# Side-chain requirements for a minibinder against a SoFic-like domain

The target was an adenylyltransferase SoFic-like C-terminal domain-containing protein from Betaproteobacteria: MLYMLAAVEYTATESIATIRAIKALLLDMKHRIRTRYHFYSQDLINNLFSHPYTKIEFVQKDLKVSRLTATKYLDALAEGGFLHKQKIGRSSYYVNRSLCNILNRES

The starting design was an 82-residue minibinder: DDIEDLIQALLQALAPAVLAGNPSALKGIKLAFAKFLIKIDDDIDDDDDDDDDDDEIDRRMDEAIERFSTGAKRFLAELAAA

Modelled complex:
């Protein structure tokens, strides 16, 4: 009982700290992308934080742009250091490494 | 409202996830809260990059985090009483 209650309390406290870190990252990335890229939109920010990674198909769907346009946006963000482009098999993934680091920090 | 429902769901998932030792469930809970923060941002921001909205977004996100923290303290108190 006491050990389980302490474990739940620790996990709740860690979760709150994680959520605060995600808020800080969201607002920081939003402001930096908005300042740097003409293609900034709220839909783009929503897409980048919906999962720890994104793909050309996700951006096409969420922003309602062509595949060529989605590729240009994601490659620009990768060149700017906001995303890390990684090929797994024949697919390209654009990883939000800062978000991944926050989600995995407890471990 | 939507935030109370999310807070309740996260709290109800915490104890089983800890008992099961399931890190994937805990990561999922944190990401679900991140998506809620995104919704707060989306509901306020109108694409004009108006800096006045940024202060309201910050306040609303802080309020959501504090409601979760308060709910977690209440939840832990109920567990201790059981």
């Amino acid at each position: 009982m006491l050990y389980m209650l302490a474990a739940v309390e620790y996990t709740a406290t860690e979760s709150i700290a994680t959520i605060r870190a995600i808020k800080a990252l969201l607002l920081d990335m939003k402001h930096r992308i908005r300042t740097r890229y003409h293609f900034y939109s709220q839909d783009l920010i929503n897409n980048l934080f919906s999962h720890p990674y994104t793909k050309i198909e996700f951006v096409q769907k969420d922003l309602k742009v062509s595949r060529l346009t989605a590729t240009k946006y994601l490659d620009a963000l990768a060149e700017g250091g906001f995303l890390h482009k990684q090929k797994i098999g024949r697919s390209s993934y654009y990883v939000n490494r800062s978000l991944c680091n926050i989600l995995n920090r407890e471990s | 409202d939507d935030i109370e429902d999310l807070i309740q769901a996260l709290l109800q998932a915490l104890a089983p996830a800890v008992l099961a030792g399931n890190p994937s469930a805990l990561k999922g809970i944190k990401l679900a809260f991140a998506k809620f923060l995104i919704k707060i941002d989306d509901d306020i921001d109108d694409d004009d990059d108006d800096d006045d909205d940024d202060d309201e977004i910050d306040r609303r996100m802080d309020e959501a985090i504090e409601r979760f923290s308060t709910g977690a303290k209440r939840f832990l108190a109920e567990l201790a009483a059981a």

The site followed a long target helix, from a hydrophobic stretch (Val8, Ile16, Ile19) into a basic one (Arg20, Lys23, Lys30, Arg34), and extended to Asn46 and Phe49 on a neighbouring helix. All structures and binding outcomes described here were computed, not measured.

Each step made two binder mutations and was compared with the baseline, the best design so far. Mutations were carried forward only where stated.

## The central helix and its flanks

Step 1 changed Lys30 to Met and Leu37 to Tyr. The lysine had formed a salt bridge with target Glu14, and the leucine had rested on target Ile19 and Lys23. The pair was likely a large setback. No reliable complex emerged; lost charge or added bulk could have been responsible.

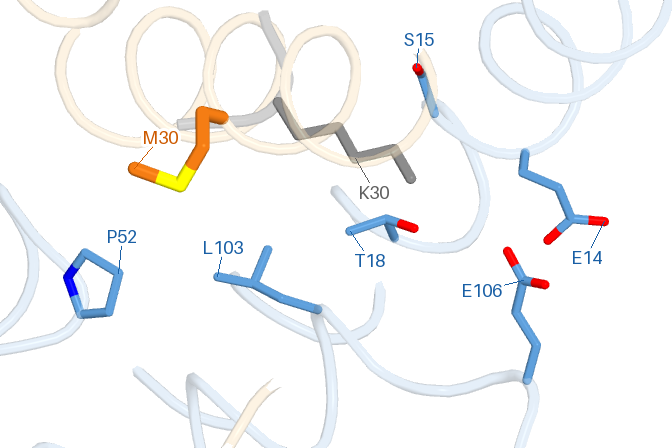
Lys30 to Met near target Glu14, Thr18 and Leu103, with the old side chain gray, the new one orange and target residues blue. Only one of the repeated predictions is pictured each time, with dashes for its possible hydrogen bonds; a bond that most other predictions lack is treated as absent in the text.

Step 2 changed Ile38 to Arg, against target Asn46 and Phe49, and Leu76 to Thr, against target Val8 and Glu9. Predicted affinity declined steeply from the baseline. The binder's placement became uncertain, perhaps because both hydrophobic contacts had turned more polar.

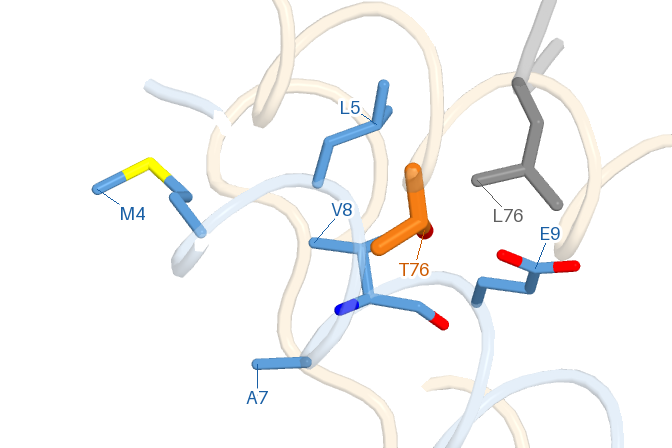
Leu76 to Thr, laid onto the earlier design's pose, near target Val8 and Glu9.

Step 3 combined Lys30 to Ala, removing the partner of target Glu14, with Asp42 to Ser. The aspartate had hydrogen-bonded to target Asn46, close to the like-charged target Asp43. The changes decreased modelled affinity. The pose was unresolved, but the shorter side chains may have fallen short of their polar partners.

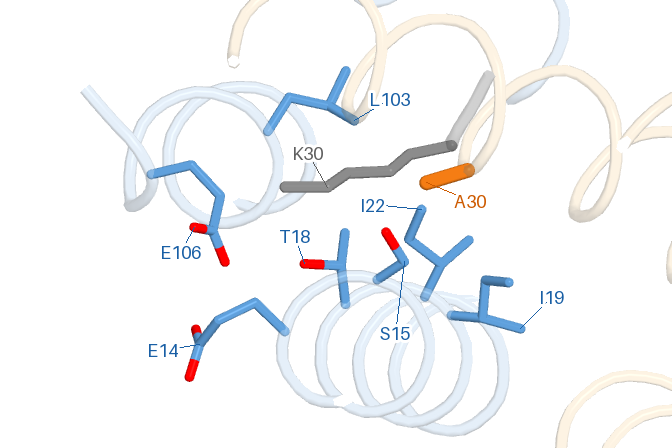
Lys30 to Ala near target Glu14 and Thr18.

Step 4 changed Phe33 to Tyr, on target Ile19, and Glu66 to Ser, at a salt bridge with target Arg20. Together they were predicted to impair binding severely. No dependable structure resulted; a buried hydroxyl and a missing ion pair were both possible costs.

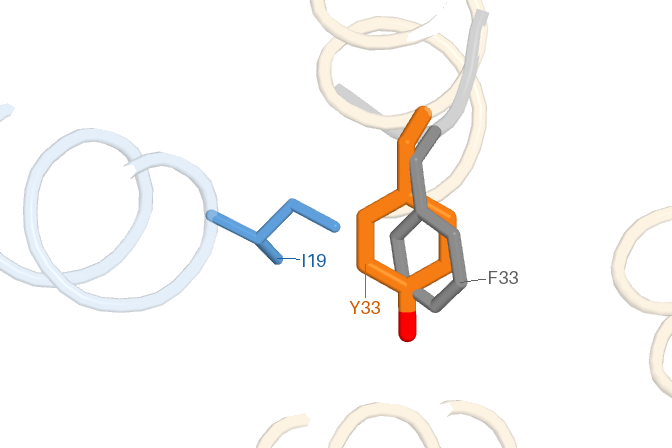
Phe33 to Tyr beside target Ile19.

## The basic stretch and its surroundings

Step 5 changed Ile57 to Thr and Ile65 to Phe. The first had grazed target Leu27 and Lys30, while the second sat among target Ile19, Arg20 and Lys23. This was likely a major setback. The binder found no convincing position, possibly because the ring crowded the target helix.

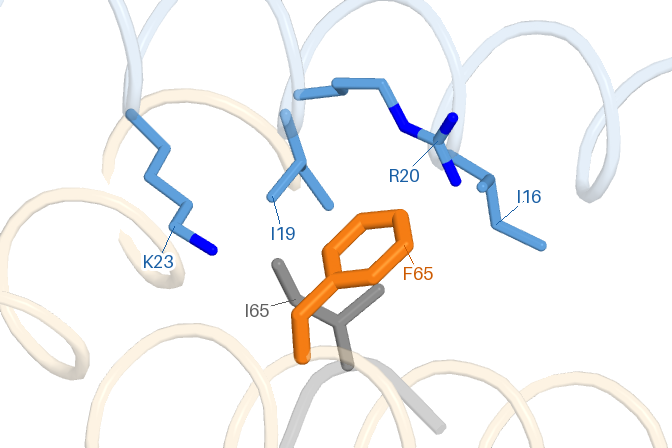
Ile65 to Phe among target Ile19, Arg20 and Lys23.

Step 6 paired Ile38 to Leu, beside target Asn46 and Phe49, with Asp58 to Leu, at a salt bridge with target Lys23. Computed affinity fell far below the baseline. New contacts could not be assigned. Losing the ion pair may have mattered, although neither mutation was tested alone.

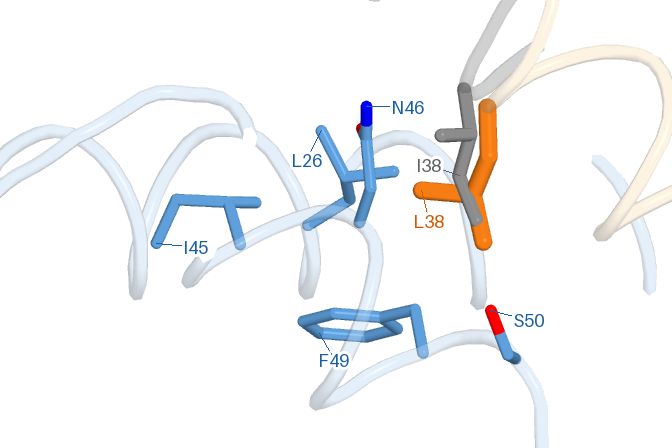
Ile38 to Leu near target Asn46 and Phe49.

Step 7 replaced two acids: Asp42 to Leu, at the hydrogen bond with target Asn46, and Asp54 to His, at a salt bridge with target Arg34. The changes greatly decreased predicted affinity. The complex was poorly defined, plausibly because both polar interactions had suffered.

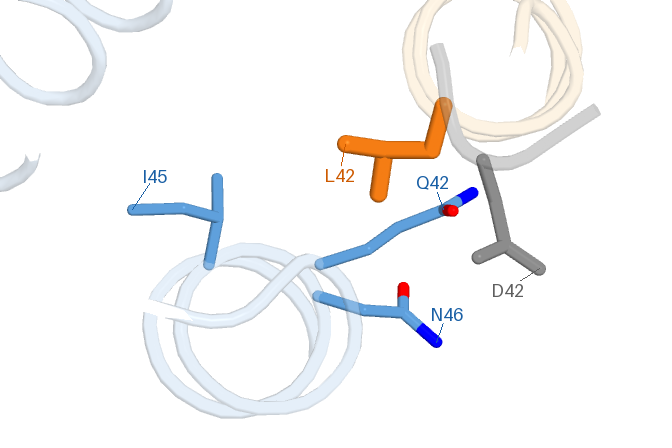
Asp42 to Leu near target Gln42 and Asn46.

Step 8 changed Ile57 to Val, at its marginal contact with target Leu27 and Lys30, and Phe68 to Met, over target Ile16 and Ile19. The pair was expected to impair binding badly. No trustworthy pose remained; a flexible chain may have covered those isoleucines less well than a ring.

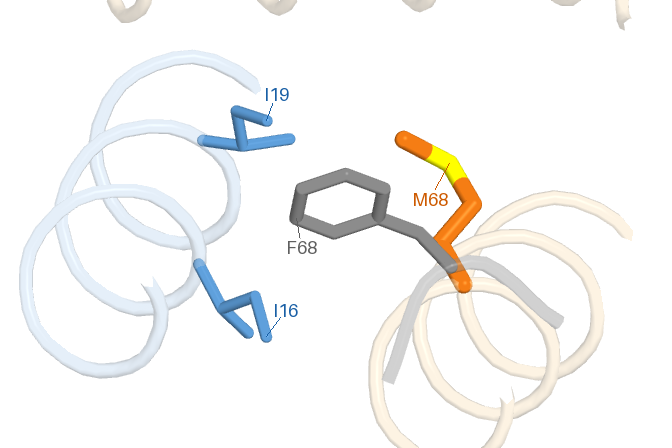
Phe68 to Met over target Ile16 and Ile19.

## The hydrophobic stretch

Step 9 changed Val18 to Met and Ala20 to Ser. The valine had touched target Ala7, Val8 and Thr11, whereas the alanine had no consistent partner. This was likely an improvement, and both mutations entered the baseline. Met18 retained target Val8 and Thr11, and Ser20 made no lasting contact, so the contacts did not explain the gain.

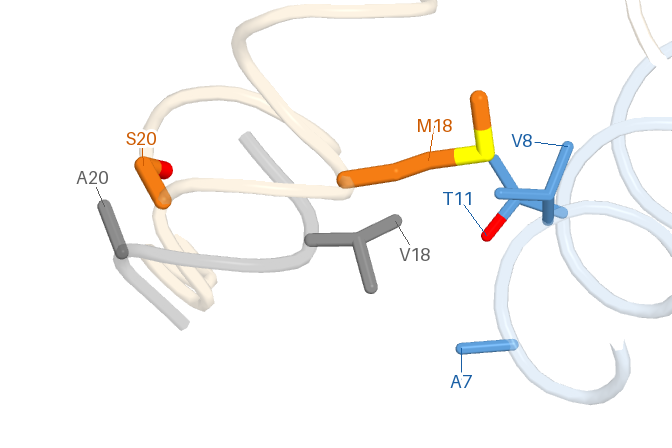
Val18 to Met and Ala20 to Ser, with target Ala7, Val8 and Thr11.

Step 10 changed Lys30 to Ile and Leu76 to Met. The lysine now hydrogen-bonded to the backbone of target Arg105, and the leucine still lay on target Val8 and Glu9. Predicted affinity declined from the baseline. Met76 kept those contacts, while Ile30 settled on target Ser15, Thr18 and Ile19. The new packing apparently did not offset the lost hydrogen bond and the withdrawal of binder Leu37 from target Ile19 and Ile22.

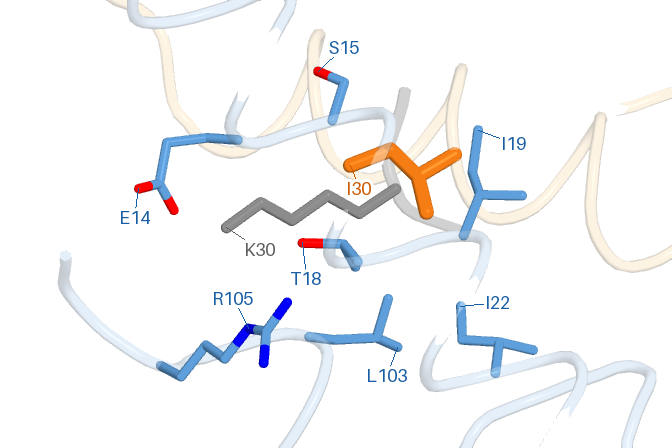
Lys30 to Ile, with target Ser15, Thr18, Ile19 and Arg105.

Step 11 changed Phe33 to Ile, over target Ser15, Thr18 and Ile19, and Leu76 to Lys, on target Val8 and Glu9. The mutations decreased modelled affinity. Lys76 gained a salt bridge with target Glu9, but Ile33 lost target Ser15 and binder Asp54 lost target His31, suggesting that the ion pair could not compensate for reduced packing.

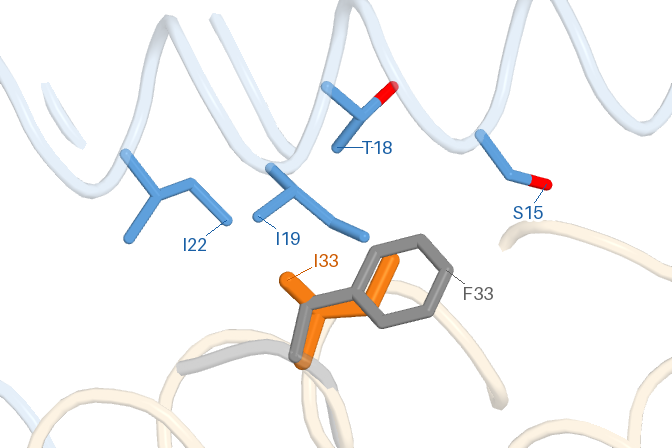
Phe33 to Ile near target Ser15, Thr18 and Ile19.

Step 12 changed Lys30 to Gln, at target Thr18, Leu103 and Arg105, and Leu31 to Phe, where leucine had only brushed target Ser50, His51 and Leu103. The pair was predicted to impair binding greatly. With no reliable pose, lost charge and crowding remained equally plausible causes.

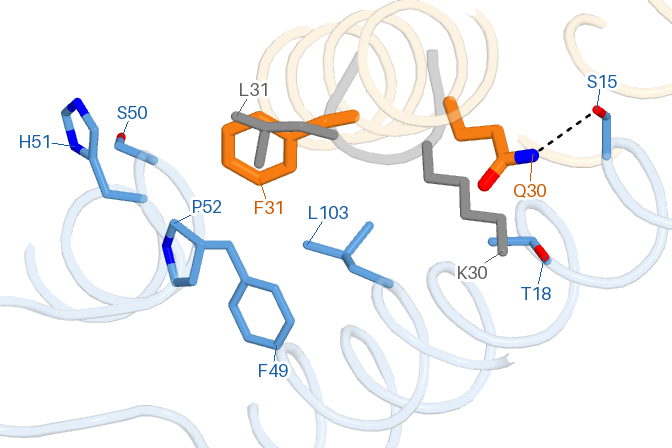
Lys30 to Gln and Leu31 to Phe, with target Thr18, Ser50 and Leu103.

Step 13 changed Leu37 to Glu, against target Ile19, Ile22 and Lys23, and Leu79 to Phe, at a light contact with target Leu5 and Val8. This was likely a severe setback. The arrangement became uncertain, perhaps because a carboxylate is costly to bury beside isoleucines.

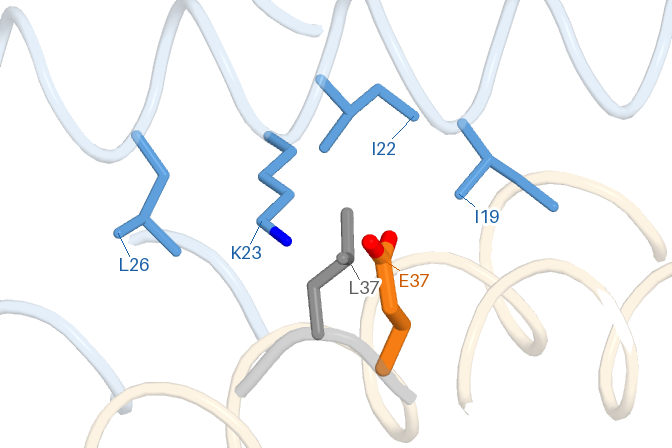
Leu37 to Glu near target Ile19, Ile22 and Lys23.

## The surface around target Asn46 and Phe49

Step 14 combined Ala15 to Arg, at a position without steady contacts, with Ile38 to Leu, on target Asn46 and Phe49. Computed affinity improved over the baseline, and both mutations were kept. Arg15 found no lasting partner, while Leu38 additionally reached target Leu26 and Ile45. Leucine may have fitted better between the helices, which would implicate Asp58 to Leu in step 6, although an indirect contribution from Arg15 could not be excluded.

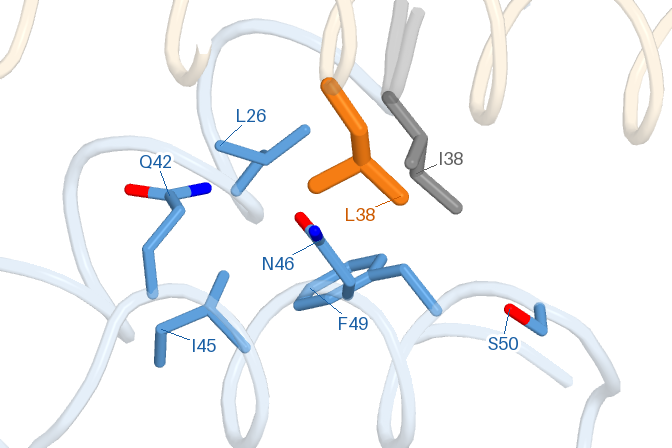
Ile38 to Leu among target Leu26, Ile45, Asn46 and Phe49.

Step 15 changed Leu31 to Ile, on target Leu103, and Lys35 to Met, on target Ser50. The changes decreased predicted affinity. Ile31 kept its contact but Met35 did not, a loss that may have outweighed new packing of binder Ala34 against target Ile22.

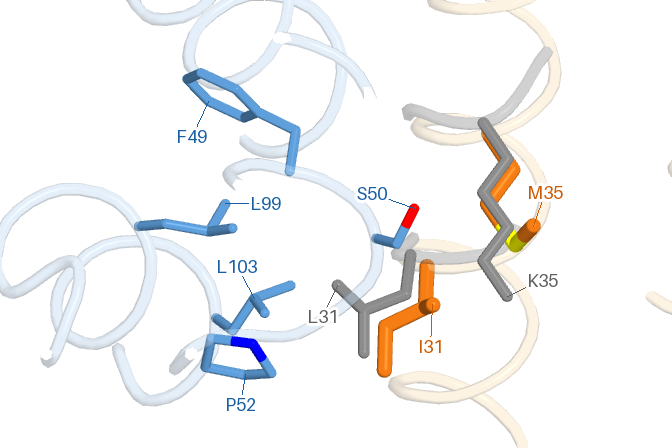
Leu31 to Ile and Lys35 to Met, with target Ser50 and Leu103.

Step 16 changed Leu38 to Met, in the pocket of target Leu26, Ile45, Asn46 and Phe49, and Leu76 to Tyr, on target Val8 and Glu9. Together they sharply impaired modelled binding. Met38 lost target Ile45, while Tyr76 reached target Leu5 and hydrogen-bonded to target Glu9. These modest differences did not explain so large a decline.

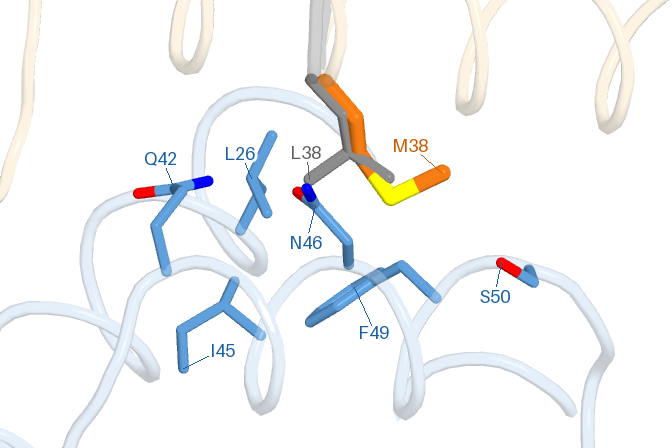
Leu38 to Met near target Leu26, Ile45 and Phe49.

Step 17 changed Leu37 to Phe, then on target Lys23, and Leu38 to Val, in its pocket. This was likely a setback. Phe37 added target Ile19 and Ile22, but Val38 retained only target Asn46, suggesting that the pocket was underfilled.

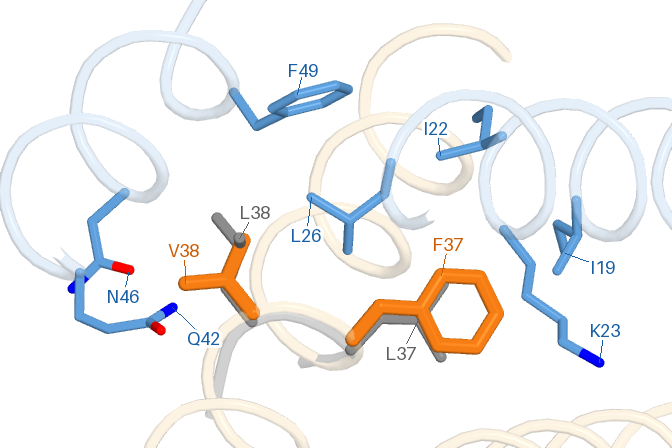
Leu38 to Val and Leu37 to Phe, with target Ile19, Lys23, Asn46 and Phe49.

Step 18 paired Leu38 to Phe, in the same pocket, with Ala82 to Gly, at a terminus lacking stable contacts. Predicted affinity dropped far below the baseline. The binder could not be placed reliably, possibly because the ring was too large for the pocket.

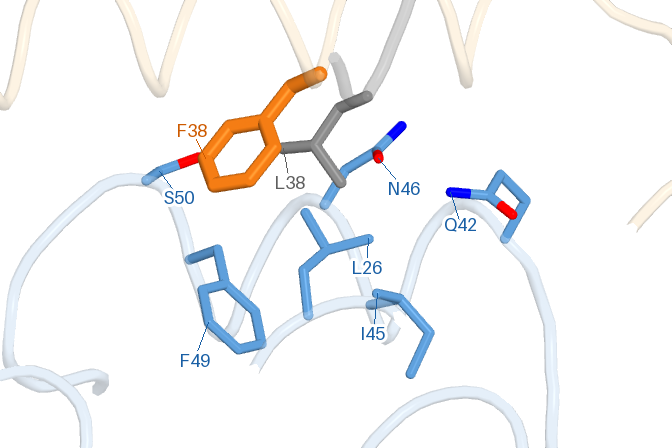
Leu38 to Phe near target Leu26, Ile45 and Phe49.

Step 19 changed Pro23 to Arg and Asp42 to Asn. The proline had no regular partner, and the aspartate now rested on target Gln42. The changes increased predicted affinity and were retained. Arg23 hydrogen-bonded to target Ser107, and Asn42 to target Asn46. Either bond may have helped, as may the removal of negative charge near target Asp43.

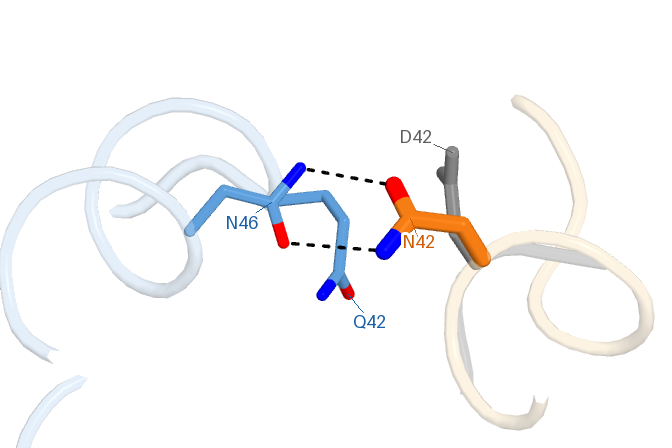
Asp42 to Asn beside target Gln42 and Asn46.

## The interface as a whole

The best design carried Ala15 to Arg, Val18 to Met, Ala20 to Ser, Pro23 to Arg, Ile38 to Leu and Asp42 to Asn, and was predicted to bind far better than the start.

Its sequence was: DDIEDLIQALLQALRPAMLSGNRSALKGIKLAFAKFLLKIDNDIDDDDDDDDDDDEIDRRMDEAIERFSTGAKRFLAELAAA

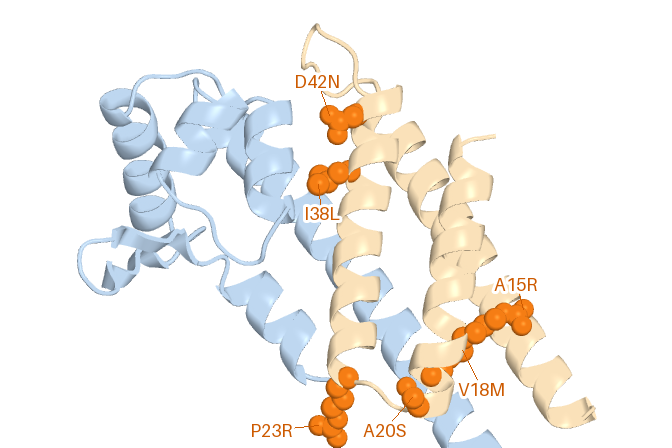
The final complex, with the target pale blue, the binder pale orange and side chains that differ from the start as orange spheres.

Because mutations came in pairs, preferences at single positions remained inferences. Along the target's long helix, the predictions favored hydrophobic binder residues: Met18 and Leu76 near target Val8, and Phe33, Leu37, Ile65 and Phe68 between target Ile16 and Lys23. In the pocket beside target Phe49, they favored leucine at binder position 38 over smaller, β-branched, more flexible, aromatic or charged alternatives.

Around this core, the predictions favored binder acids at 54, 58 and 66 facing target Arg34, Lys23 and Arg20, lysines at 30 and 35, and hydrogen-bond donors at 23 and 42. They argued against removing those charges, burying new ones, or enlarging the aliphatic contacts into aromatic rings.